# Side-chain swaps in a minibinder against a VOC domain-containing protein

The target, a VOC domain-containing protein or one domain of it: MNRLGNITFYADDPRALSHFWADVFGYPRLDWPDDIRAQQHDAGLTDDDLDRRGLAEDPDGRGPRLYFHHADGAKDGRNRLHIDVSVAPDDGQHRASPAAVDAEKDRLVALGASVVRLVEQQWGAWPERYWQMRDPEGNEFCLQ

The starting minibinder, 82 residues long: HRERLFHAYDFPYQGYRIRVPIYDDLDDPNIVYVRLYAFPPDSDNTDLDSVAGGELIADERLTIDEFKEYMLYLAPLMMSGR

The site combined nonpolar target residues (W32, P33, I36, A43, L45, L50) with polar ones (Q39, Q40, Y67) and charged ones (D35, D42, D49, R52, R53). The binder faced it with a helix, its first strand and its last residue. These structures were predicted, and all binding outcomes were computed from them rather than measured. Each round applied its swaps to the best design so far, and they were carried forward only if the prediction improved.

## Round 1: V32R/F67Y

With V32R/F67Y, the binder was predicted to grip the target better, and both swaps were kept. On the binder's helix, F67 had rested against target A43. Tyrosine preserved the ring and added a hydroxyl, hydrogen bonding to the A43 backbone while lying against target L45. On the third strand, binder R32 grazed A43, where valine had made no lasting contact. Either swap could have contributed.

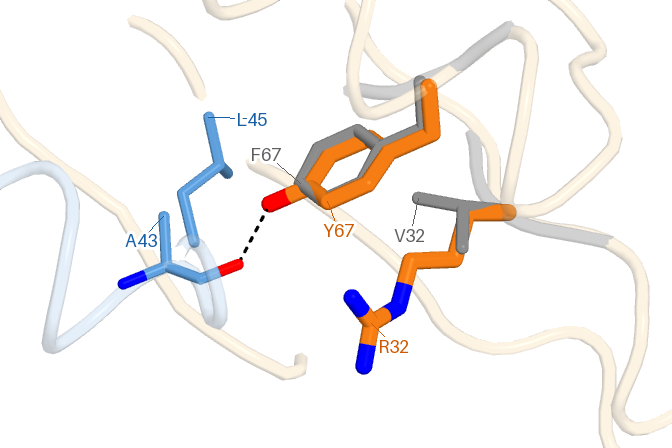
F67Y and V32R beside target A43 and L45, with old side chains gray, new ones orange and target residues blue. The close-ups each come from a single predicted structure, whose polar contacts are dashed; the text counts only contacts that most of the models share.

## Round 2: F6R/H7F

The F6R/H7F variant was expected to be far less able to bind. On the binder's first strand, F6 had touched target A43, and H7 both D42 and A43. The variant could not be placed reliably, so its contacts were unknown, though a charged arginine may be a poor partner for alanine's methyl group.

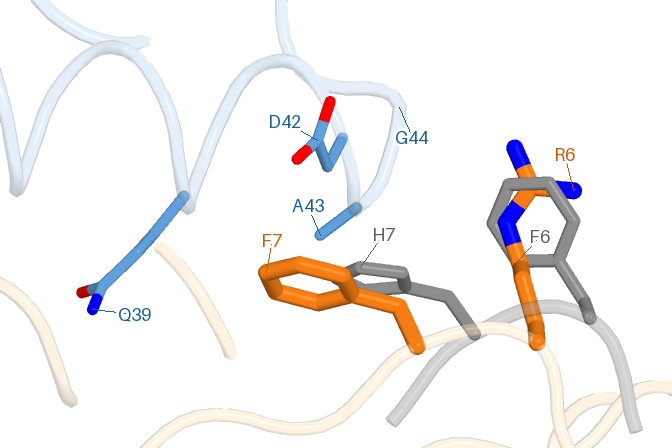
F6R and H7F near target Q39, D42, A43 and G44.

## Round 3: F6L/L72A/M79Q

For F6L/L72A/M79Q, predicted binding deteriorated sharply. Binder F6 had met target A43, while on the helix L72 sat among target L45, D49, L50 and R53, and M79 covered target W32, P33 and I36. No dependable pose emerged. Shortening one helix side chain and making the other polar plausibly removed much of the hydrophobic contact.

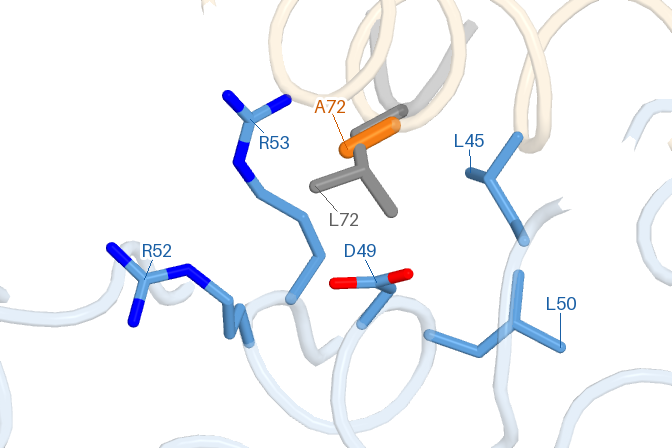
L72A, laid onto the earlier design's pose, among target L45, D49, L50 and R53.

## Round 4: H7L/M78L/M79I

Against the best design so far, H7L/M78L/M79I was modelled as binding more weakly. Binder L7 retained histidine's partners, but late in the helix L78 lost target Q39 and I79 lost target I36. The hydrogen bond from binder M71's backbone to target Q40 also disappeared, although binder R32 gained one to the target's A43 backbone. The branched replacements may have lacked methionine's reach.

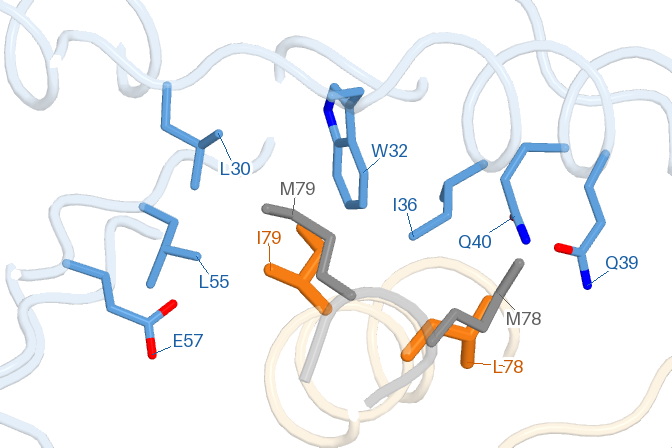
M78L and M79I facing target W32, I36, Q39 and Q40.

## Round 5: H7N/P29E

With H7N/P29E, the computed grip was worse. Binder H7 had lain against target D42 and A43, whereas the smaller asparagine only brushed D42. Binder loop position 29 had no stable contact before or after. The missing ring offered the more direct explanation, though the swaps were not separated.

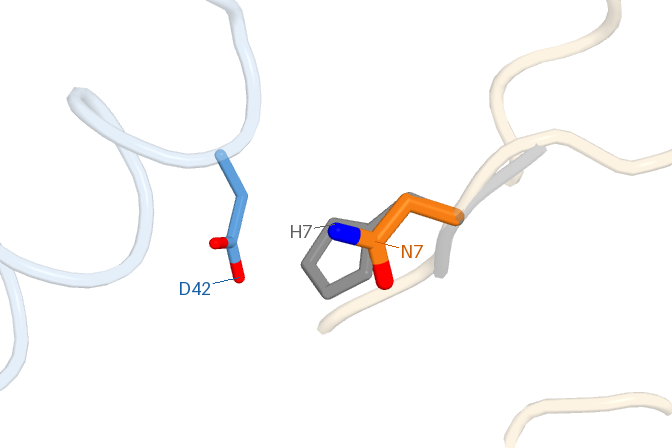
H7N beside target D42, with the old binder laid onto the new pose.

## Round 6: H1S/Y9L/S80E

H1S/Y9L/S80E was predicted to leave the binder better able to bind, and all three swaps went forward. Binder Y9 had leaned on target Q39, and leucine only skimmed Q39 and A43. However, the backbone of binder D10 now hydrogen bonded to Q39, and binder R82 reached target I36. A smaller side chain may have let the strand settle differently. Binder positions 1 and 80 made no steady contact in either form.

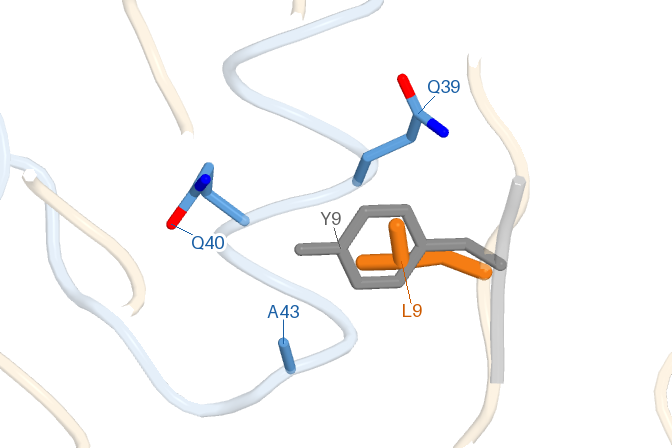
Y9L near target Q39, Q40 and A43.

## Round 7: L9V/M78Q

Relative to the best design so far, modelled binding fell steeply with L9V/M78Q. Binder V9 lost touch with the target, and Q78 only grazed target I36, Q39 and Q40, where methionine had pressed against the first two. The backbone hydrogen bonds of binder D10 and M71 were lost too. A polar amide probably suited the hydrocarbon surface of I36 poorly.

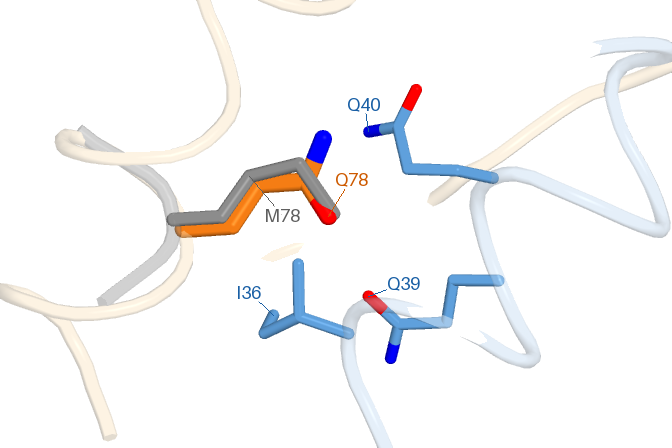
M78Q near target I36, Q39 and Q40, with the old binder laid onto the new pose.

## Round 8: R32V/R82Y

The R32V/R82Y variant bound more weakly in the prediction. Returning binder position 32 to valine removed its light touch on target A43. At the binder's end, Y82 still met target P33 and I36, but exchanged arginine's salt bridge with target D35 for a hydrogen bond. The lost charge pairing may have mattered.

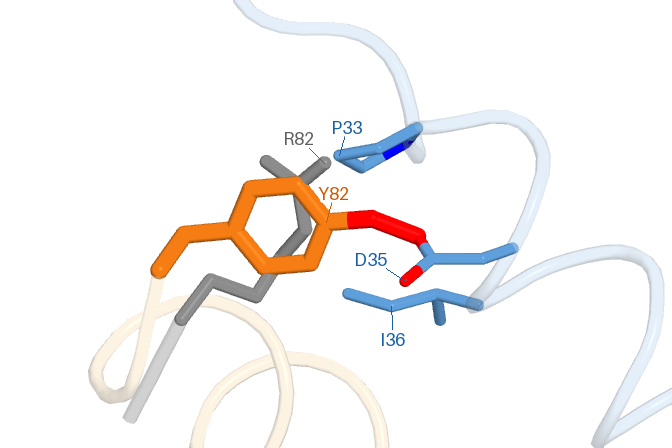
R82Y beside target P33, D35 and I36.

## Round 9: P76W

With P76W, the binder was predicted to grip about as well as before, and the swap was not kept. Binder P76 had contacted target W32 and Y67. Tryptophan held W32 and traded target Y67 for R53, G54 and L55, while the hydrogen bond from binder D10 to target Q39 lapsed. The position evidently had room for bulk, with gains and losses seeming to cancel.

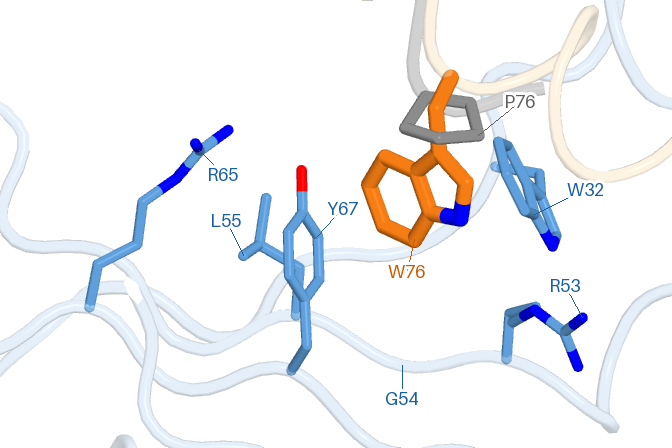
P76W among target W32, R53, G54, L55 and Y67.

## Round 10: Y67P/R82V

Y67P/R82V was expected to leave the binder far less able to bind. No trustworthy pose was found. Proline could not supply binder Y67's hydrogen bond to the target's A43 backbone and may have disturbed the helix, while valine could not reproduce binder R82's salt bridge with target D35.

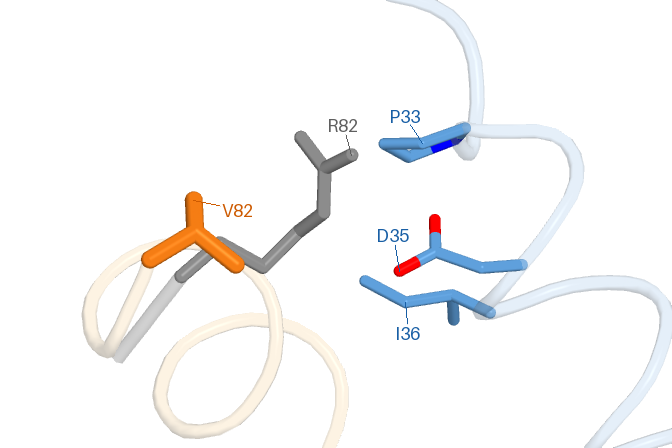
R82V, laid onto the earlier design's pose, near target P33, D35 and I36.

## Round 11: F6R/L72Y

For F6R/L72Y, computed binding deteriorated. Binder R6 gave up phenylalanine's contact with target A43, which neighbouring H7 also lost. Binder Y72 kept target L50 and R53 and reached W32, but left L45 and D49. The changes suggested a poorer fit at both strand and helix.

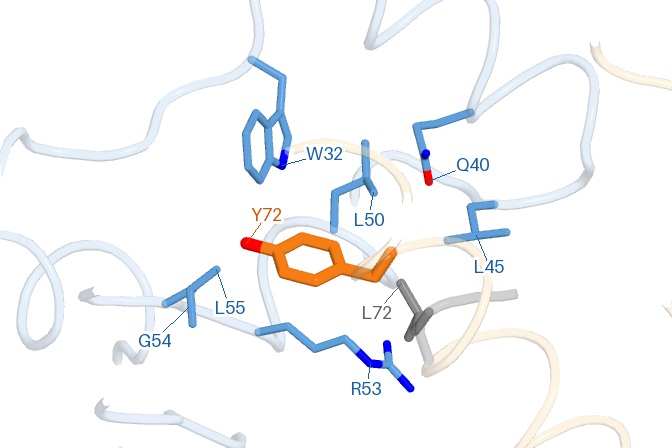
L72Y among target W32, L45, L50 and R53.

## Round 12: M71F/L72E

Compared with the best design so far, M71F/L72E was predicted to bind more weakly. The pose shifted, moving binder H7 from target D42 and A43 to Q39. Binder F71 spread over target W32, Q40, L45 and L50 without M71's backbone hydrogen bond to Q40. Binder E72 left target L45 and L50 and formed salt bridges with R52 and R53, which apparently did not make up for the losses.

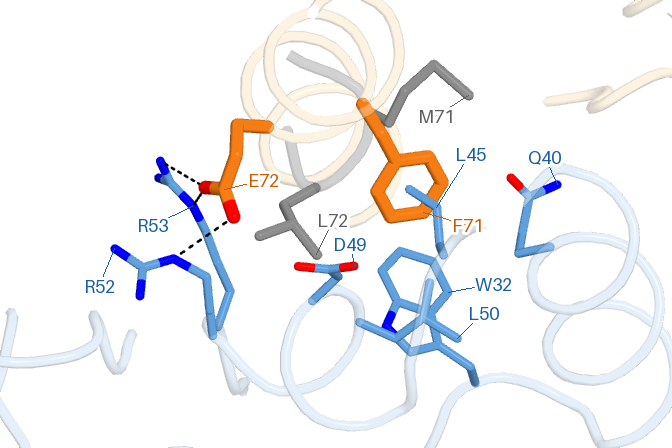
M71F and L72E among target W32, Q40, L45, L50, R52 and R53.

## Round 13: P76E

With P76E, the modelled grip improved, and the swap was retained. Glutamate preserved proline's contacts with target W32 and Y67 and added a hydrogen bond to that tyrosine. Binder E69 also gained a salt bridge with target R52, although some contacts elsewhere lapsed. Since tryptophan here had brought no benefit, the gain probably came from glutamate's chemistry more than from removing a helix proline.

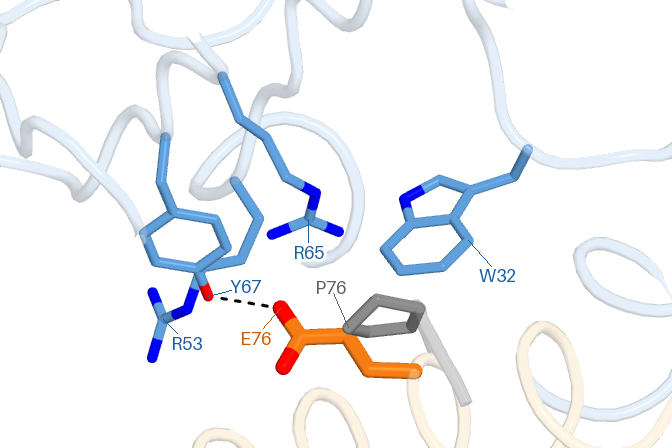
P76E near target W32, R53, R65 and Y67.

## Round 14: E69N/M71Y

The E69N/M71Y variant was predicted to be much less able to bind. Binder E69 had formed salt bridges with target R52 and R53, which neutral asparagine scarcely reached. Binder Y71 kept target Q40 and L45 and added A43, but lacked the backbone hydrogen bond to Q40. Either polar loss could have been costly.

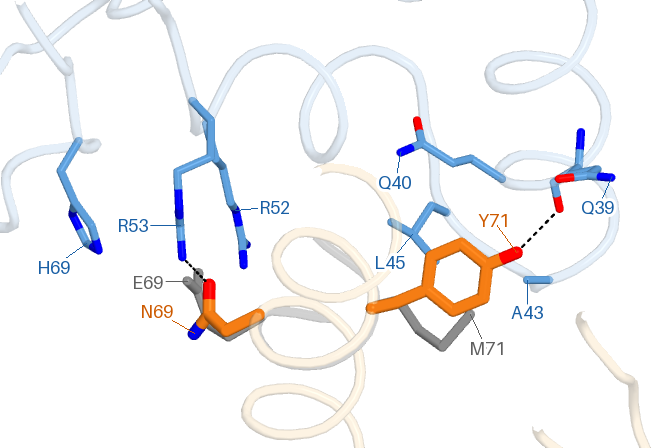
E69N and M71Y near target Q40, A43, L45, R52 and R53.

## Round 15: K68Y/E76M

Predicted binding declined greatly with K68Y/E76M. Binder Y68 lay against target L45 in place of lysine's salt bridge with D49. Binder M76 touched target W32 and L55 but lost the hydrogen bond to target Y67, and binder E69 parted from target R52. Nonpolar contacts seemed a poor substitute for these polar pairings.

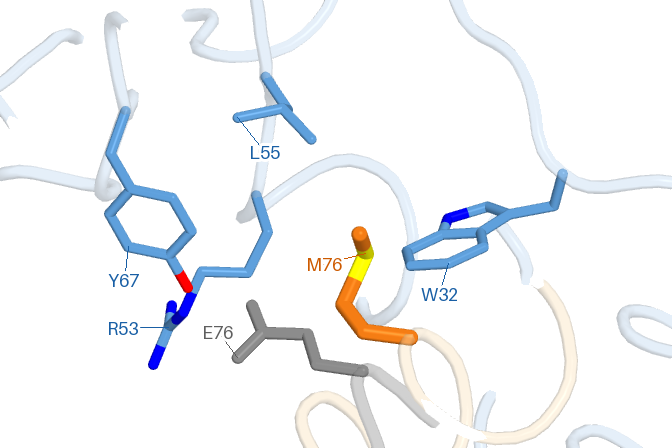
E76M among target W32, R53, L55 and Y67.

## Round 16: H7I/Y67W/R82F

Set against the best design so far, H7I/Y67W/R82F was computed to bind far more weakly. Binder I7 kept histidine's partners. Binder W67 lay on target A43 and L45 without tyrosine's hydrogen bond, and F82 met target P33 and D35 without arginine's salt bridge. Binder M71 also lost its bond to target Q40. Covering similar surface was apparently not enough.

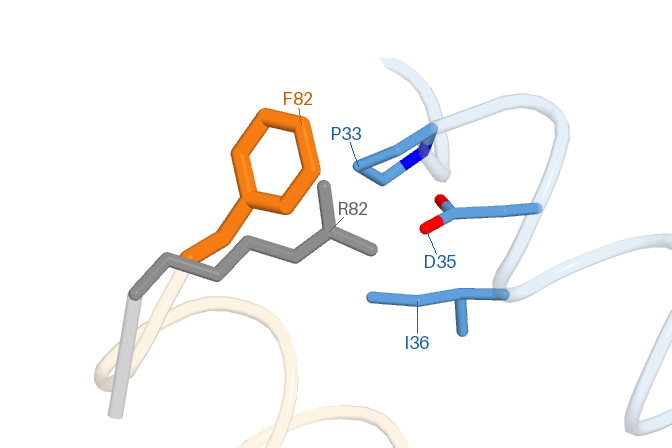
R82F beside target P33, D35 and I36.

## Round 17: E69Y/L72K

With E69Y/L72K, the predicted grip was far worse. Binder Y69 had no lasting contact, forfeiting the salt bridges to target R52 and R53. Binder K72 touched target L50 and hydrogen bonded to the D49 backbone, but lost L45 and R53, while binder E76 left target Y67. Removing an acid and adding a base near the target's arginines was probably unfavorable.

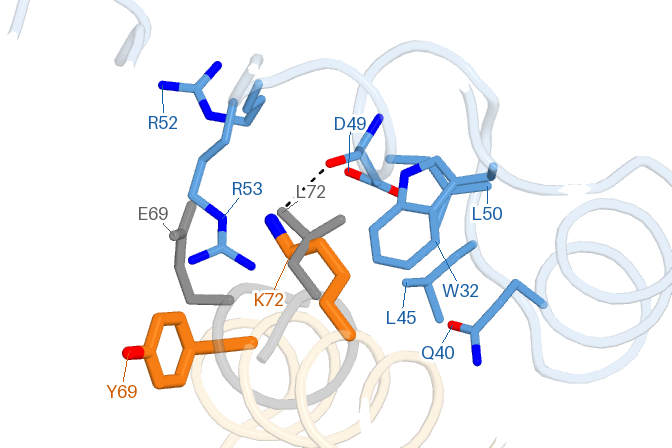
E69Y and L72K near target L45, D49, L50, R52 and R53.

## Round 18: L72F

L72F was expected to leave the binder far less able to bind. Phenylalanine kept leucine's target partners L45, L50 and R53 and added D49, so its own contacts did not explain the result. Elsewhere, binder E69 lost its salt bridge to target R52, and binder E76 lost target W32 and its hydrogen bond to target Y67. The larger ring may have displaced these neighbours.

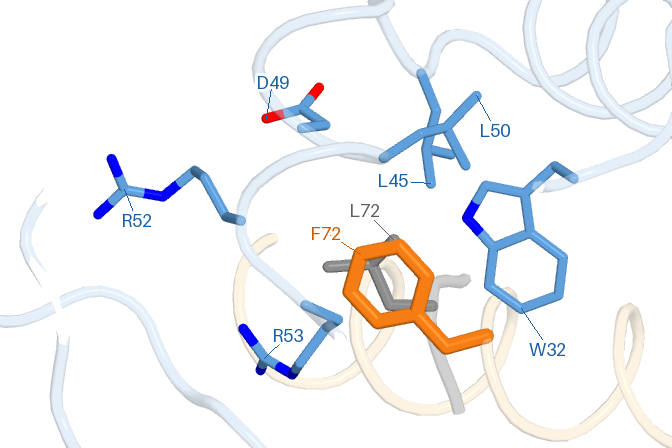
L72F among target W32, L45, D49, L50, R52 and R53.

## Round 19: L72P/E76S

For L72P/E76S, modelled binding deteriorated severely. Binder P72 retained leucine's partners, but proline may have strained the helix, and adjacent M71 no longer nestled against target Q40. Binder S76 still touched target W32 but seemed too short to reach target Y67 as glutamate had.

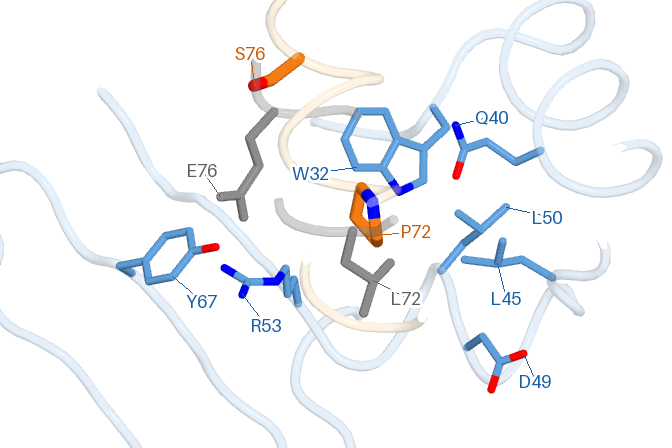
L72P and E76S near target W32, Q40, L45, L50, R53 and Y67.

## The final design and what the target favored

The best design came from round 13 and carried H1S/Y9L/V32R/F67Y/P76E/S80E. It was predicted to bind far better than the start, with a confidently modelled interface.

Its sequence: SRERLFHALDFPYQGYRIRVPIYDDLDDPNIRYVRLYAFPPDSDNTDLDSVAGGELIADERLTIDEYKEYMLYLAELMMEGR

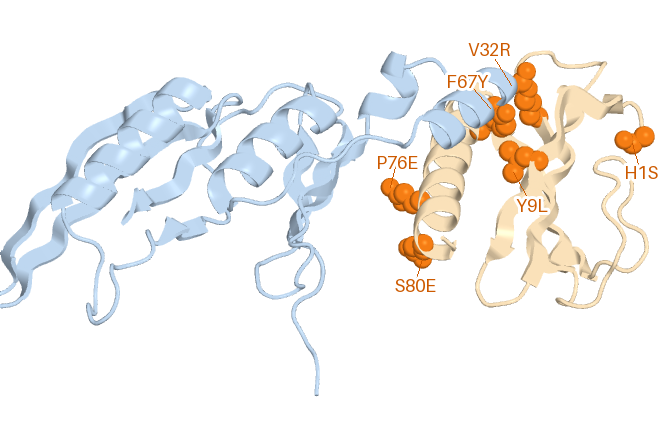
The final complex, with the target pale blue, the binder pale orange and side chains that differ from the start as orange spheres.

The predictions favored a helix with a closely fitted nonpolar face: binder M71 and L72 over target L45, with L72 also reaching L50, and binder A75, M78 and M79 along the patch formed by target W32, P33 and I36. Every variant that replaced L72 or one of these methionines fared worse, though only L72F was tested alone.

Around that face, they favored matched polar partners. Basic binder K68 and R82 paired with target D49 and D35, and acidic E69 with target R52 and R53. Binder Y67 hydrogen bonded to the target's A43 backbone, binder M71's backbone to target Q40, and binder E76 to target Y67, with P76E the only gain traced to a single swap. On the binder's first strand, the preferred designs kept the rings of F6 and H7 beside target A43.

The predictions argued against aromatic bulk at binder position 72 and, less certainly because the swaps came in groups, against polar side chains on the nonpolar face, proline at 67 or 72, and trading salt bridges or hydrogen bonds for nonpolar contact.